Target, the bacterial addiction module toxin RelE: MNLTLIITPEFARAVKSLLKKYRLILNDLKTLEQELSTGEAKAVELGRNCYKTRLPNSSIPVGKSGGFRIIYFYKKDDKIYLLDIYSKTEMGNIRDARLIEILKSNHLE

Starting nanobody, numbered sequentially along the chain: QVQLVESGGGLVQAGGSLRLSCAASGFTFSSSIMAWYRQAPGKEREWVAAIVISDGFTKYADSVKGRFTISRDNAKNTVYLQMNSLKPEDTAVYYCYVLYRGIYWGQGTQVTVSA

In silico complex, binder last:
Amino acid sequence: MNLTLIITPEFARAVKSLLKKYRLILNDLKTLEQELSTGEAKAVELGRNCYKTRLPNSSIPVGKSGGFRIIYFYKKDDKIYLLDIYSKTEMGNIRDARLIEILKSNHLE
Amino acid sequence: QVQLVESGGGLVQAGGSLRLSCAASGFTFSSSIMAWYRQAPGKEREWVAAIVISDGFTKYADSVKGRFTISRDNAKNTVYLQMNSLKPEDTAVYYCYVLYRGIYWGQGTQVTVSA
């Protein structure tokens, strides 16, 4: 399975903010890219063709506890759109209004 | 289209220095996060250093901290990796990386550090 990752502006801004705190985040994103492009990522459906998956945070010693959450859009084509990333310790769940706002801004339903 | 061209690799003796360059085009340089990765034979590509172009914020892998310096020249849309006190274990292909509207990689430049 050959899937292309598309980074939305919202995702890029979130990465920039997290990089100031979590120095290895770009390495963690390399792992995410590999898992999503090969179809190996395990994800929870959020509706609206959106998914949430977990990504270990290599900048902290506690494994998946305190890891990242990745929100992405996929609609059975060759592209996955990364919509948002956050640390579980800084935010519990993405709000529906935020998700809808990101989708509208990127013309993704 | 995003283009990344690395240069400055070569053969150097242990304890020596090299400066890598990554010339960038095809995107808004000031809005990007750029980084260097490296890949030694038989190993996975590993992160070395990152820079947020807008404000100059930098981060380094522990293995290179104090020896390597990442920097930018906004006038030339270029990122540099100054590598000092080189060790044989620094031998690798070094890749430029950009996070912008996607993740893009350069073609790589070989660095070989001999004893």
């Amino acid at each position: 399975m050959n899937l292309t990752l598309i980074i939305t502006p919202e995702f890029a801004r979130a990465v920039k903010s997290l990089l100031k705190k979590y120095r290895l985040i770009l390495n963690d994103l390399k792992t995410l890219e590999q898992e999503l492009s090969t179809g190996e990522a395990k994800a929870v459906e959020l509706g609206r063709n959106c998914y949430k998956t977990r990504l270990p945070n290599s900048s902290i010693p506690v494994g998946k506890s305190g890891g990242f959450r990745i929100i992405y859009f996929y609609k059975k084509d060759d592209k996955i759109y990364l919509l948002d990333i956050y640390s579980k310790t800084e935010m519990g769940n993405i709000r529906d209004a935020r998700l809808i706002e990101i989708l509208k801004s990127n013309h993704l339903e | 289209q995003v283009q990344l061209v690395e240069s400055g690799g070569g053969l150097v003796q242990a304890g020596g220095s090299l400066r890598l360059s990554c010339a960038a085009s095809g995107f808004t340089f000031s809005s990007s996060i750029m980084a260097w990765y490296r890949q030694a034979p038989g190993k996975e590509r590993e992160w070395v250093a990152a820079i947020v172009i807008s404000d100059g914020f930098t981060k380094y892998a522990d293995s290179v901290k104090g020896r390597f310096t990442i920097s930018r020249d906004n006038a030339k849309n270029t990122v540099y990796l100054q590598m000092n006190s080189l060790k044989p274990e620094d031998t690798a292909v070094y890749y430029c990386y950009v996070l912008y509207r996607g993740i893009y990689w350069g073609q790589g430049t070989q660095v070989t550090v001999s004893a």

All structures and effects described here are model predictions, and none has been tested at the bench.

## Mutant 1

Ala35Gly/Leu99Gln/Gly102Asn came out far behind the starting design in the prediction. In CDR3, Leu99 had packed on Ile7 in a RelE strand, with Gly102 grazing the same residue, while Ala35 in CDR1 had brushed RelE Leu26. The mutant had no reliable binding pose. Polar amides may suit this hydrophobic patch poorly, though no mutation could be singled out.

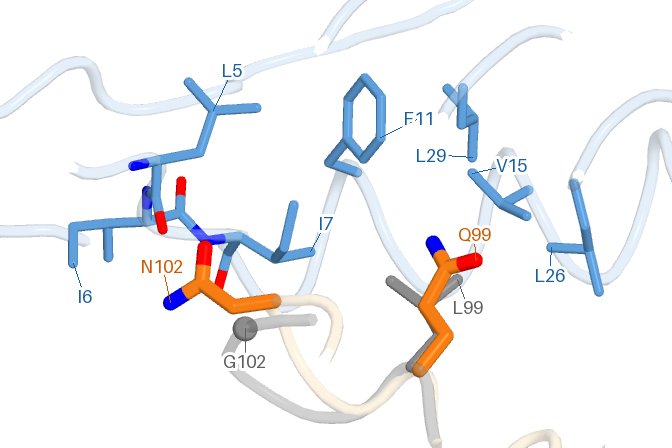
Leu99Gln/Gly102Asn laid onto the earlier pose near RelE Ile7, Val15 and Leu26, with old side chains gray, new ones orange and target residues blue. Each close-up shows one of several predicted models, with close polar atoms joined by dashes; the description keeps to bonds found in a majority of the models.

## Mutant 2

Tyr97Arg/Leu99Phe came out about level with the starting design, which remained the current lead. In CDR3, Arg97 traded the tyrosine's packing on RelE Leu26 for a salt bridge to RelE Glu33. Phe99 kept the target's Ile7 and reached its Leu26, as did framework Trp47, perhaps making up for the tyrosine. The binder's Phe57 lost RelE Leu19.

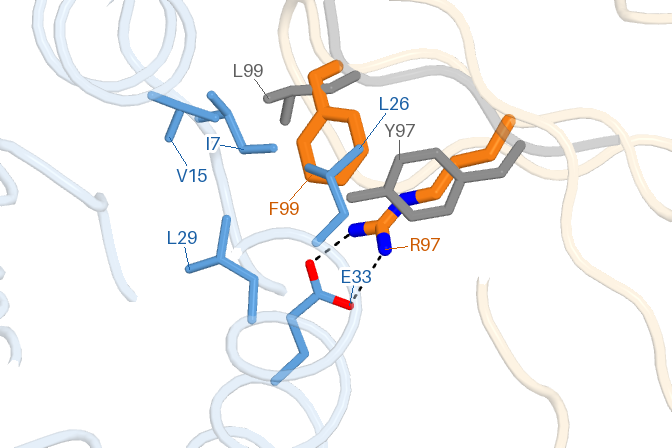
Tyr97Arg/Leu99Phe with RelE Ile7, Leu26 and Glu33.

## Mutant 3

With Ala50Met/Ser54Asp, the design fell behind in the prediction. In CDR2, Ala50 had only skimmed RelE Leu26, whereas Met50 packed on RelE Leu19. Asp54 turned a hydrogen bond with RelE Lys16 into a salt bridge. Framework Tyr37 gained a hydrogen bond to RelE Asn27 but lost its packing on RelE Lys30, so the longer methionine may have shifted the fit.

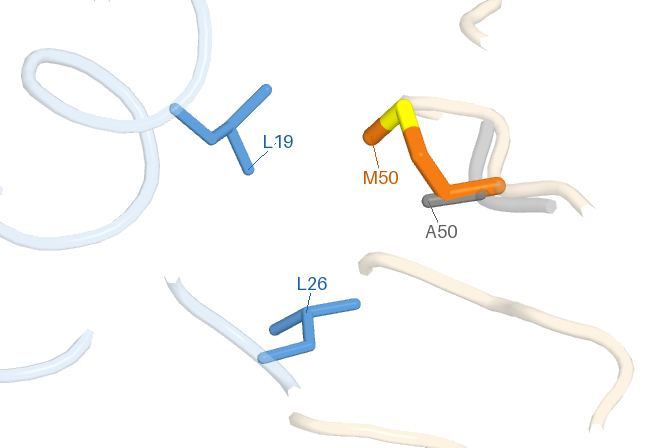
Ala50Met with RelE Leu19 and Leu26.

## Mutant 4

Phe57Arg/Ile103Phe finished roughly even with the current lead and was not kept. In CDR3, Phe103 extended the isoleucine's contacts with RelE Ile7 and Glu33 to Leu5 and Leu82. In CDR2, Arg57 gave up RelE Leu19, stayed against Lys20 and hydrogen-bonded to the Lys16 backbone. The binder's Asp55 lost its salt bridge to that Lys20, and Tyr97 left RelE Leu26. Gains and losses may have cancelled.

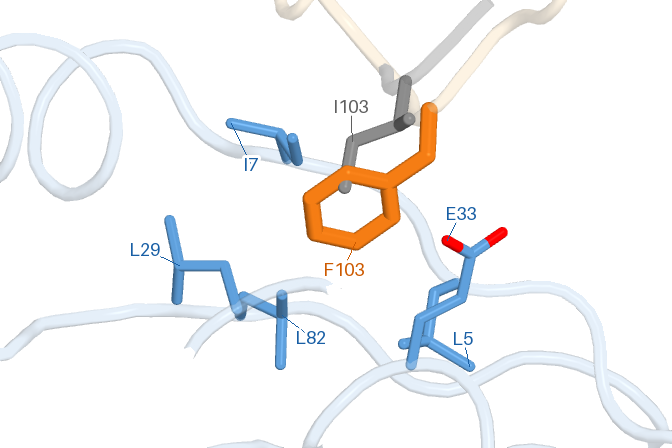
Ile103Phe with RelE Leu5, Ile7, Glu33 and Leu82.

## Mutant 5

The prediction put Tyr100Ser/Ile103Lys far behind. In CDR3, Tyr100 had lightly touched RelE Ile7 and Ala12, and Ile103 had packed on RelE Ile7 and Glu33. Lysine might have paired with that glutamate, but no dependable pose emerged. Removing nonpolar surface beside the target's strand was a possible cause.

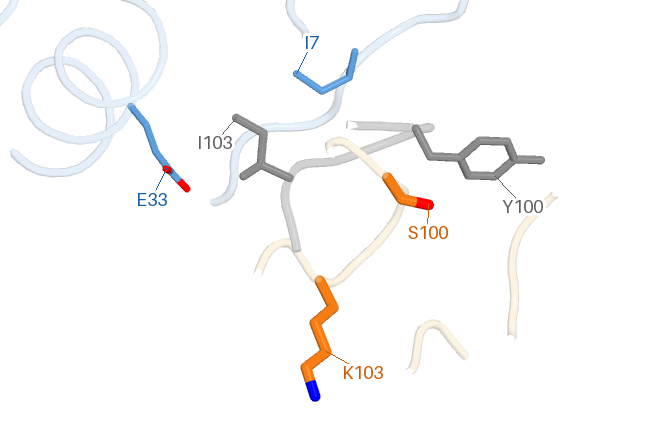
Tyr100Ser/Ile103Lys laid onto the earlier pose, with RelE Ile7 and Glu33.

## Mutant 6

Tyr100Pro/Ile103Tyr came out behind the current lead. Pro100 packed on RelE Ile7, which the tyrosine had only grazed, but Tyr103 held no steady target contact. The backbone hydrogen bond between binder Arg101 and RelE Ile7 disappeared, as did the salt bridge from framework Asp62 to RelE Arg23. Proline may have bent CDR3 out of register, and a new hydrogen bond from Tyr97 to RelE Glu33 evidently did not compensate.

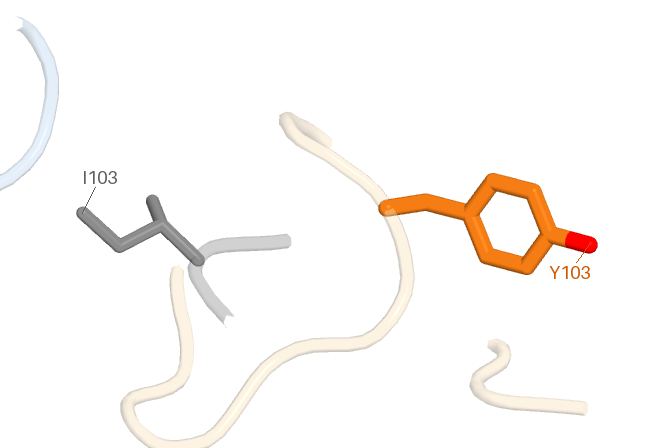
Ile103Tyr, with the old binder laid onto the new pose and no target residue near enough to draw.

## Mutant 7

Asp55Ser/Ile103Trp landed far behind in the prediction, and its placement on RelE was uncertain. Serine removed the CDR2 charge that had paired with RelE Lys20, while tryptophan put a large ring where Ile103 had met RelE Ile7 and Glu33. Either could have been responsible.

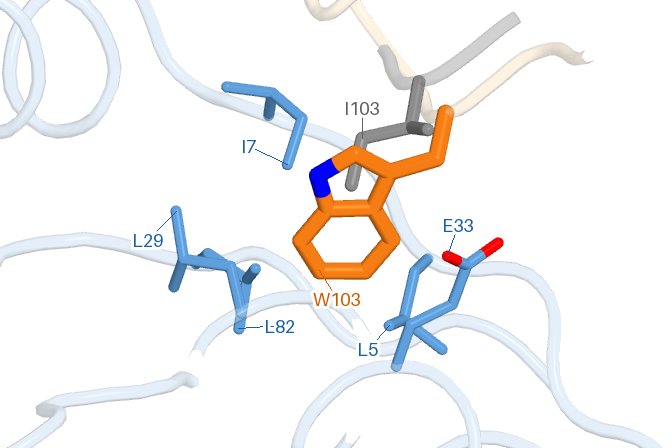
Ile103Trp with RelE Leu5, Ile7, Glu33 and Leu82.

## Mutant 8

Tyr97Leu/Gly102Leu also trailed the current lead, with no trustworthy pose. Tyr97 had rested on RelE Leu26, and Gly102 had sat just within reach of RelE Ile7. Leucine suited those neighbors chemically, so shape was the likelier problem: too little reach at 97, or too much bulk at 102.

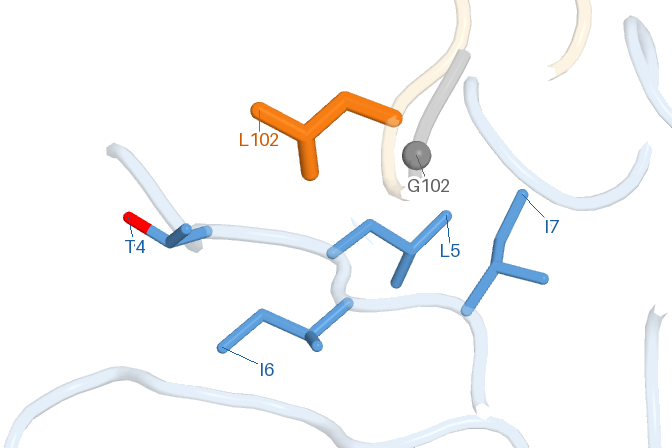
Gly102Leu with RelE Thr4, Leu5, Ile6 and Ile7.

## Mutant 9

For Ala35Leu/Tyr97Phe, the prediction fell far behind and gave no settled pose. Both original side chains had faced RelE Leu26, the alanine only marginally. Phenylalanine preserved the ring at 97, which made crowding by Leu35 a plausible explanation, although the lost hydroxyl could also have mattered.

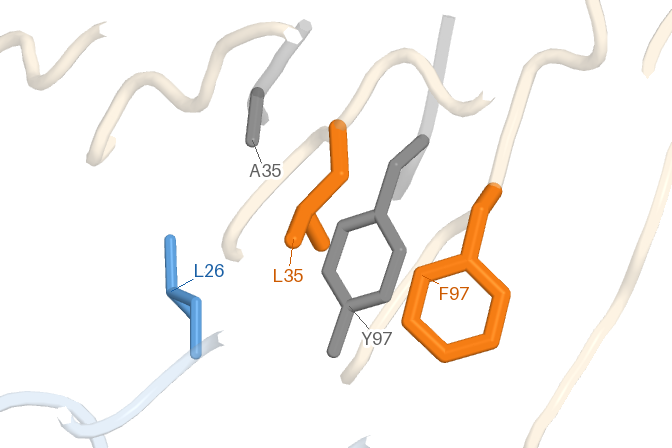
Ala35Leu/Tyr97Phe with RelE Leu26.

## Mutant 10

Ser54Asp/Phe57Glu came out ahead in the prediction and became the current lead. Asp54 again replaced the hydrogen bond to RelE Lys16 with a salt bridge. Glu57 surrendered the phenylalanine's packing on RelE Leu19 and Lys20, retaining only a faint contact with the lysine. A more acidic CDR2 probably complemented this lysine-rich helix. The result also cast suspicion on Met50 in mutant 3, which had shared Asp54.

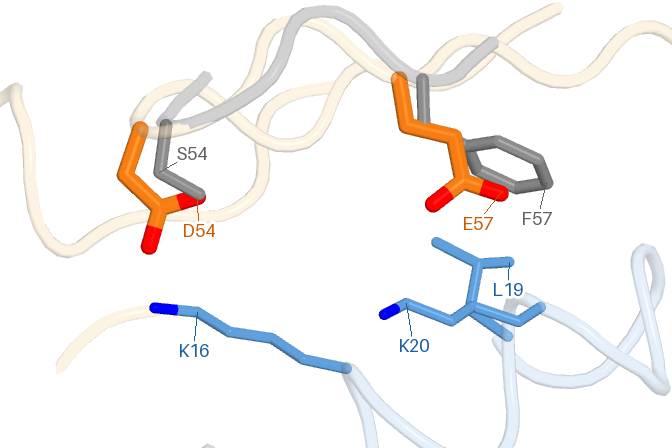
Ser54Asp/Phe57Glu with RelE Lys16, Leu19 and Lys20.

## Mutant 11

Val52Tyr/Gly102Ile/Ile103Tyr ended far behind the new lead. Val52 in CDR2 had packed on RelE Lys16, Gly102 had skimmed RelE Leu5 and Ile7, and Ile103 had leaned on RelE Glu33. All three side chains grew, and the lack of a reliable pose was consistent with overcrowding somewhere among them.

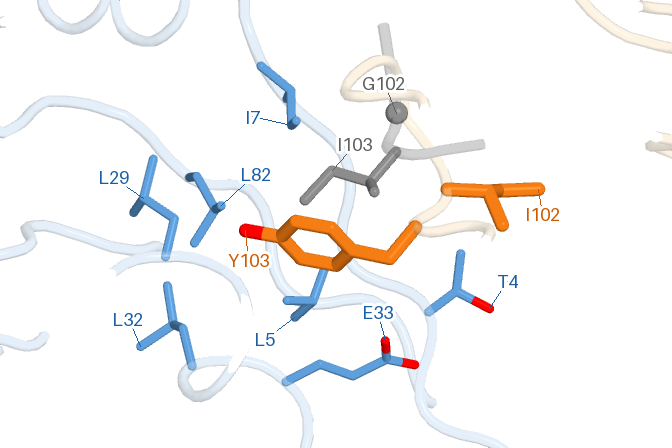
Gly102Ile/Ile103Tyr with RelE Leu5, Ile7 and Glu33.

## Mutant 12

Arg101Asn/Gly102Ala moved ahead in the prediction, and both mutations joined the current lead. Asn101 kept the backbone hydrogen bond to RelE Ile7, and Ala102 touched RelE Leu5 and Ile7 as lightly as glycine had. Ile33 in CDR1 picked up RelE Val15, while framework Trp105 lost RelE Lys30. These contacts explained little; a less flexible loop or less positive charge may have helped.

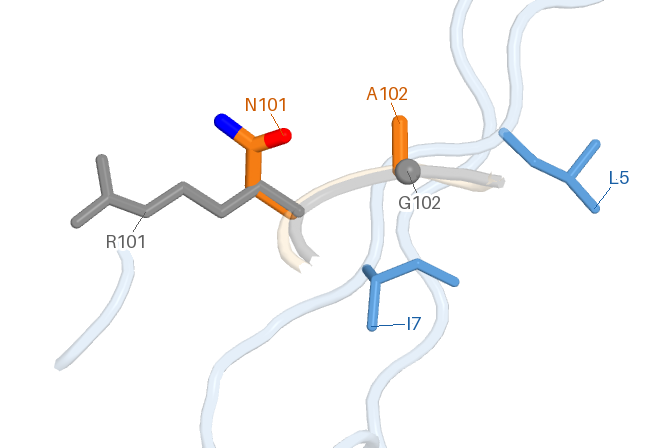
Arg101Asn/Gly102Ala with RelE Leu5 and Ile7.

## Mutant 13

Glu57Gln/Tyr100Phe came out about level, so the current lead stood. Glu57 had by then formed a salt bridge with RelE Lys20, whereas neutral Gln57 merely brushed the target's Leu19 and Lys20. Phe100 stayed as marginal as the tyrosine, and binder Ile103 regained RelE Glu33. The salt bridge from position 57 thus appeared dispensable, at least in this pairing.

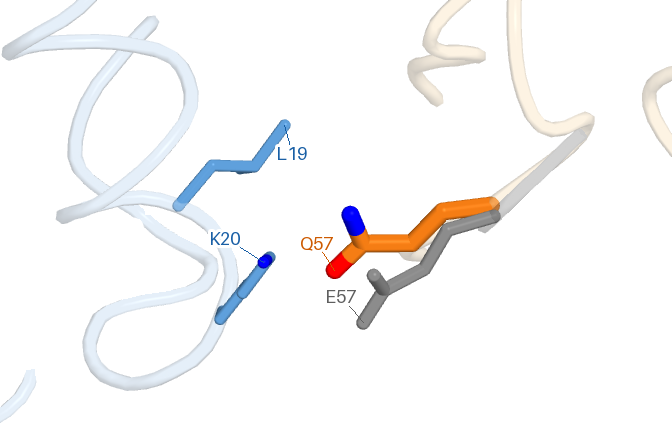
Glu57Gln with RelE Leu19 and Lys20.

## Mutant 14

Ala35Leu/Asn101Trp dropped far behind in the prediction. Ala35 had lain at the edge of RelE Leu26, and Asn101 had held RelE Ile7 through its backbone. As with the earlier Leu35 mutant, no convincing pose was found. That again suggested limited room at 35, though tryptophan could also have disturbed the backbone pairing.

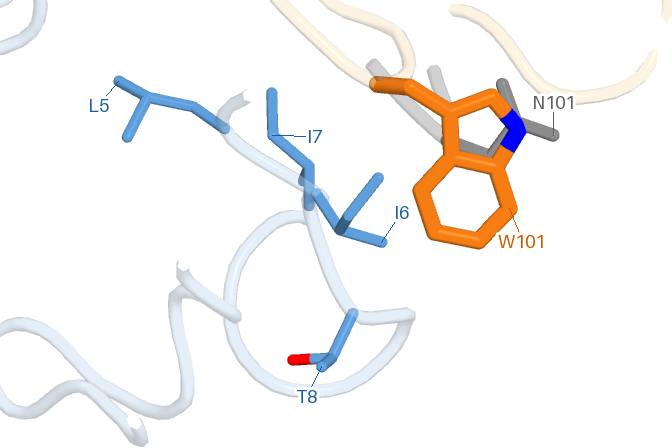
Asn101Trp with RelE Leu5, Ile6, Ile7 and Thr8.

## Mutant 15

Tyr97Val/Ala102Pro came out far behind, without a dependable pose. Valine shortened the side chain that had reached RelE Leu26. Proline replaced an alanine near RelE Leu5 and Ile7, and its constrained backbone may have distorted the hydrogen bond made by neighboring Asn101.

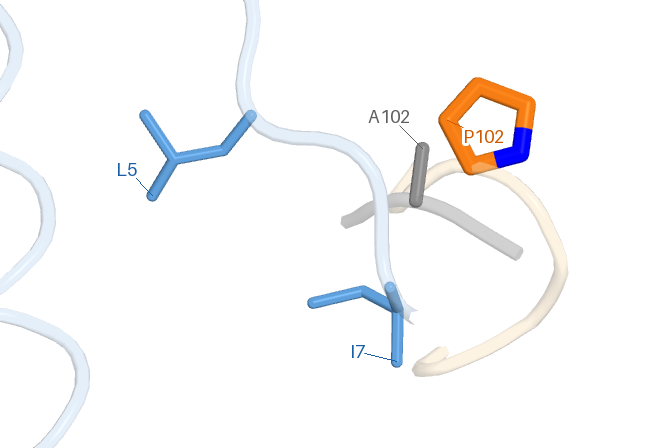
Ala102Pro laid onto the earlier pose, with RelE Leu5 and Ile7.

## Mutant 16

The prediction left Asp54Glu/Tyr97Ser far behind the current lead. Glu54 preserved the salt bridge to RelE Lys16, but Ser97 lost RelE Leu26 and found no lasting partner. Binder Ile33 also slipped off RelE Val15, although Ile103 and Trp105 gained contacts. Leaving the target's leucine less covered seemed the likelier cost.

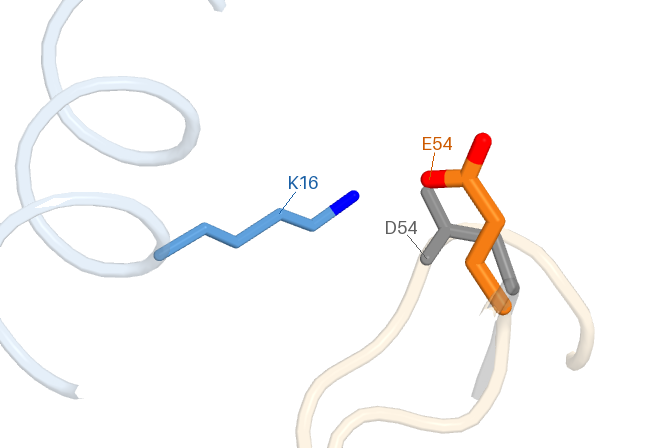
Asp54Glu with RelE Lys16.

## Mutant 17

Ala50Leu/Val52Gln fell far behind as well. Leu50 packed on RelE Leu19 and Leu26, which alanine had only grazed, and Gln52 moved from RelE Lys16 to Leu19. Despite some gains elsewhere, binder Ile33, Trp47 and Lys59 lost their packing on RelE Val15, Leu26 and Leu19, respectively. As with Met50, filling this space may have displaced established contacts.

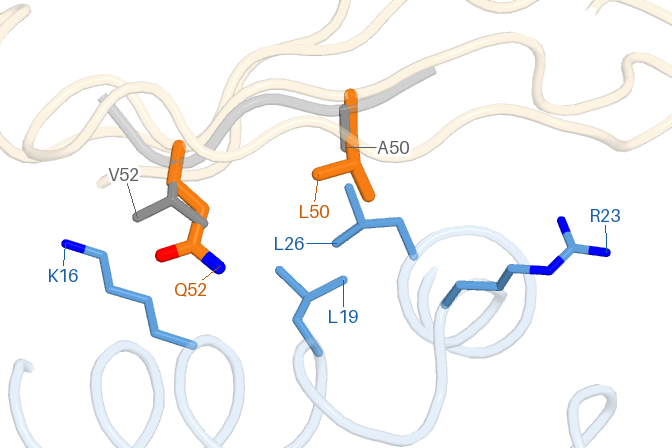
Ala50Leu/Val52Gln with RelE Lys16, Leu19 and Leu26.

## Mutant 18

Glu57Phe/Ala102Gly, which restored two starting residues, came out behind in the prediction. Phe57 exchanged the salt bridge to RelE Lys20 for packing on Leu19 and Lys20, and Gly102 stayed in light contact with the strand. Binder Trp47 and Lys59 lost packing contacts, and Tyr60 lost its backbone hydrogen bond to RelE Arg23. At least one of Glu57 and Ala102 therefore seemed to be contributing.

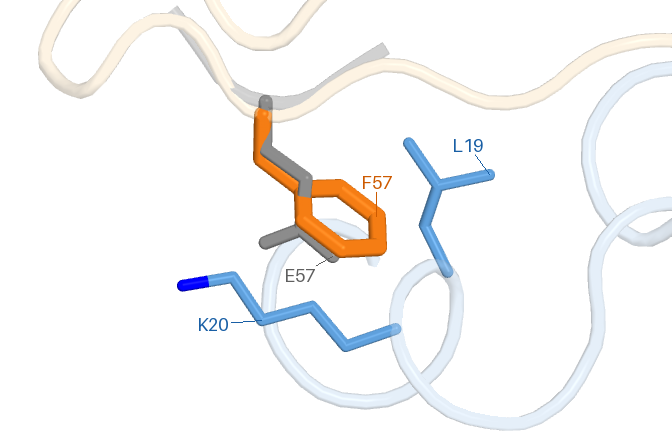
Glu57Phe with RelE Leu19 and Lys20.

## Mutant 19

Ser31Val/Ser32Tyr/Val52Ile came out ahead and became the current lead. Neither CDR1 serine had made a steady contact, nor did Val31, but Tyr32 packed on RelE Ala12. Ile52 kept RelE Lys16 and added Leu19 and Lys20. Binder Leu99 gained RelE Ile7 and Val15 as Ile33 let go of the latter. Broader nonpolar coverage of the helix probably helped, though the mutations were not tried separately.

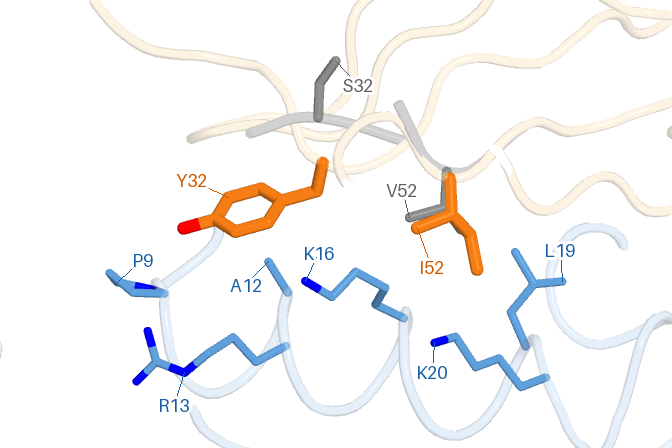
Ser32Tyr/Val52Ile with RelE Ala12, Lys16, Leu19 and Lys20.

## Final design and target preferences

The best design overall was mutant 19: QVQLVESGGGLVQAGGSLRLSCAASGFTFSVYIMAWYRQAPGKEREWVAAIIIDDGETKYADSVKGRFTISRDNAKNTVYLQMNSLKPEDTAVYYCYVLYNAIYWGQGTQVTVSA

It carried Ser31Val/Ser32Tyr/Val52Ile/Ser54Asp/Phe57Glu/Arg101Asn/Gly102Ala and came out far ahead of the start in the prediction, with a confidently modelled interface.

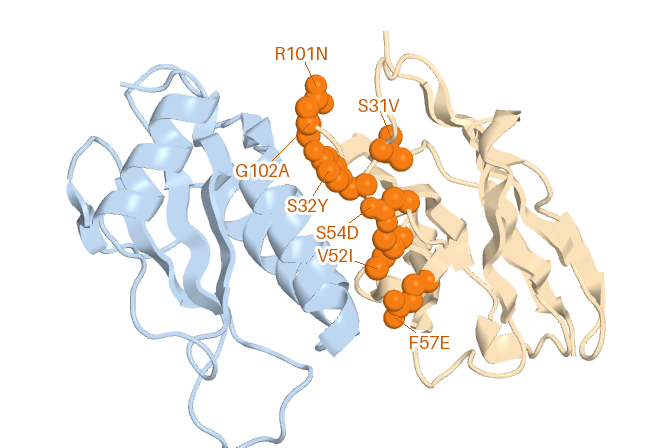
The whole final complex, with RelE pale blue, the nanobody pale orange and side chains that differ from the start as orange spheres.

The predictions favored an acidic CDR2 facing RelE's basic helix, with Asp54 on the target's Lys16 and Asp55 and Glu57 on its Lys20, although glutamine appeared tolerable at 57. Nonpolar surface on that helix was best covered by binder Tyr32, Ile33, Ile52 and Leu99. At the strand, the favored CDR3 kept a backbone hydrogen bond from position 101 to RelE Ile7, a small residue at 102 and nonpolar isoleucine or phenylalanine at 103.

RelE Leu26 called for aromatic cover, supplied by binder Tyr37, Trp47 and Tyr97. The framework also provided salt bridges from Asp62 to RelE Arg23 and from Glu44 to RelE Lys30.

Since mutations always came in groups, the warnings were inferences. The predictions disfavored mutants that replaced Ala35, enlarged Ala50, put tyrosine or glutamine at 52, shortened Tyr97, went beyond alanine in size at 102, or introduced proline into CDR3. They favored complementary charge and modest added packing, with the small residues of the interface kept small.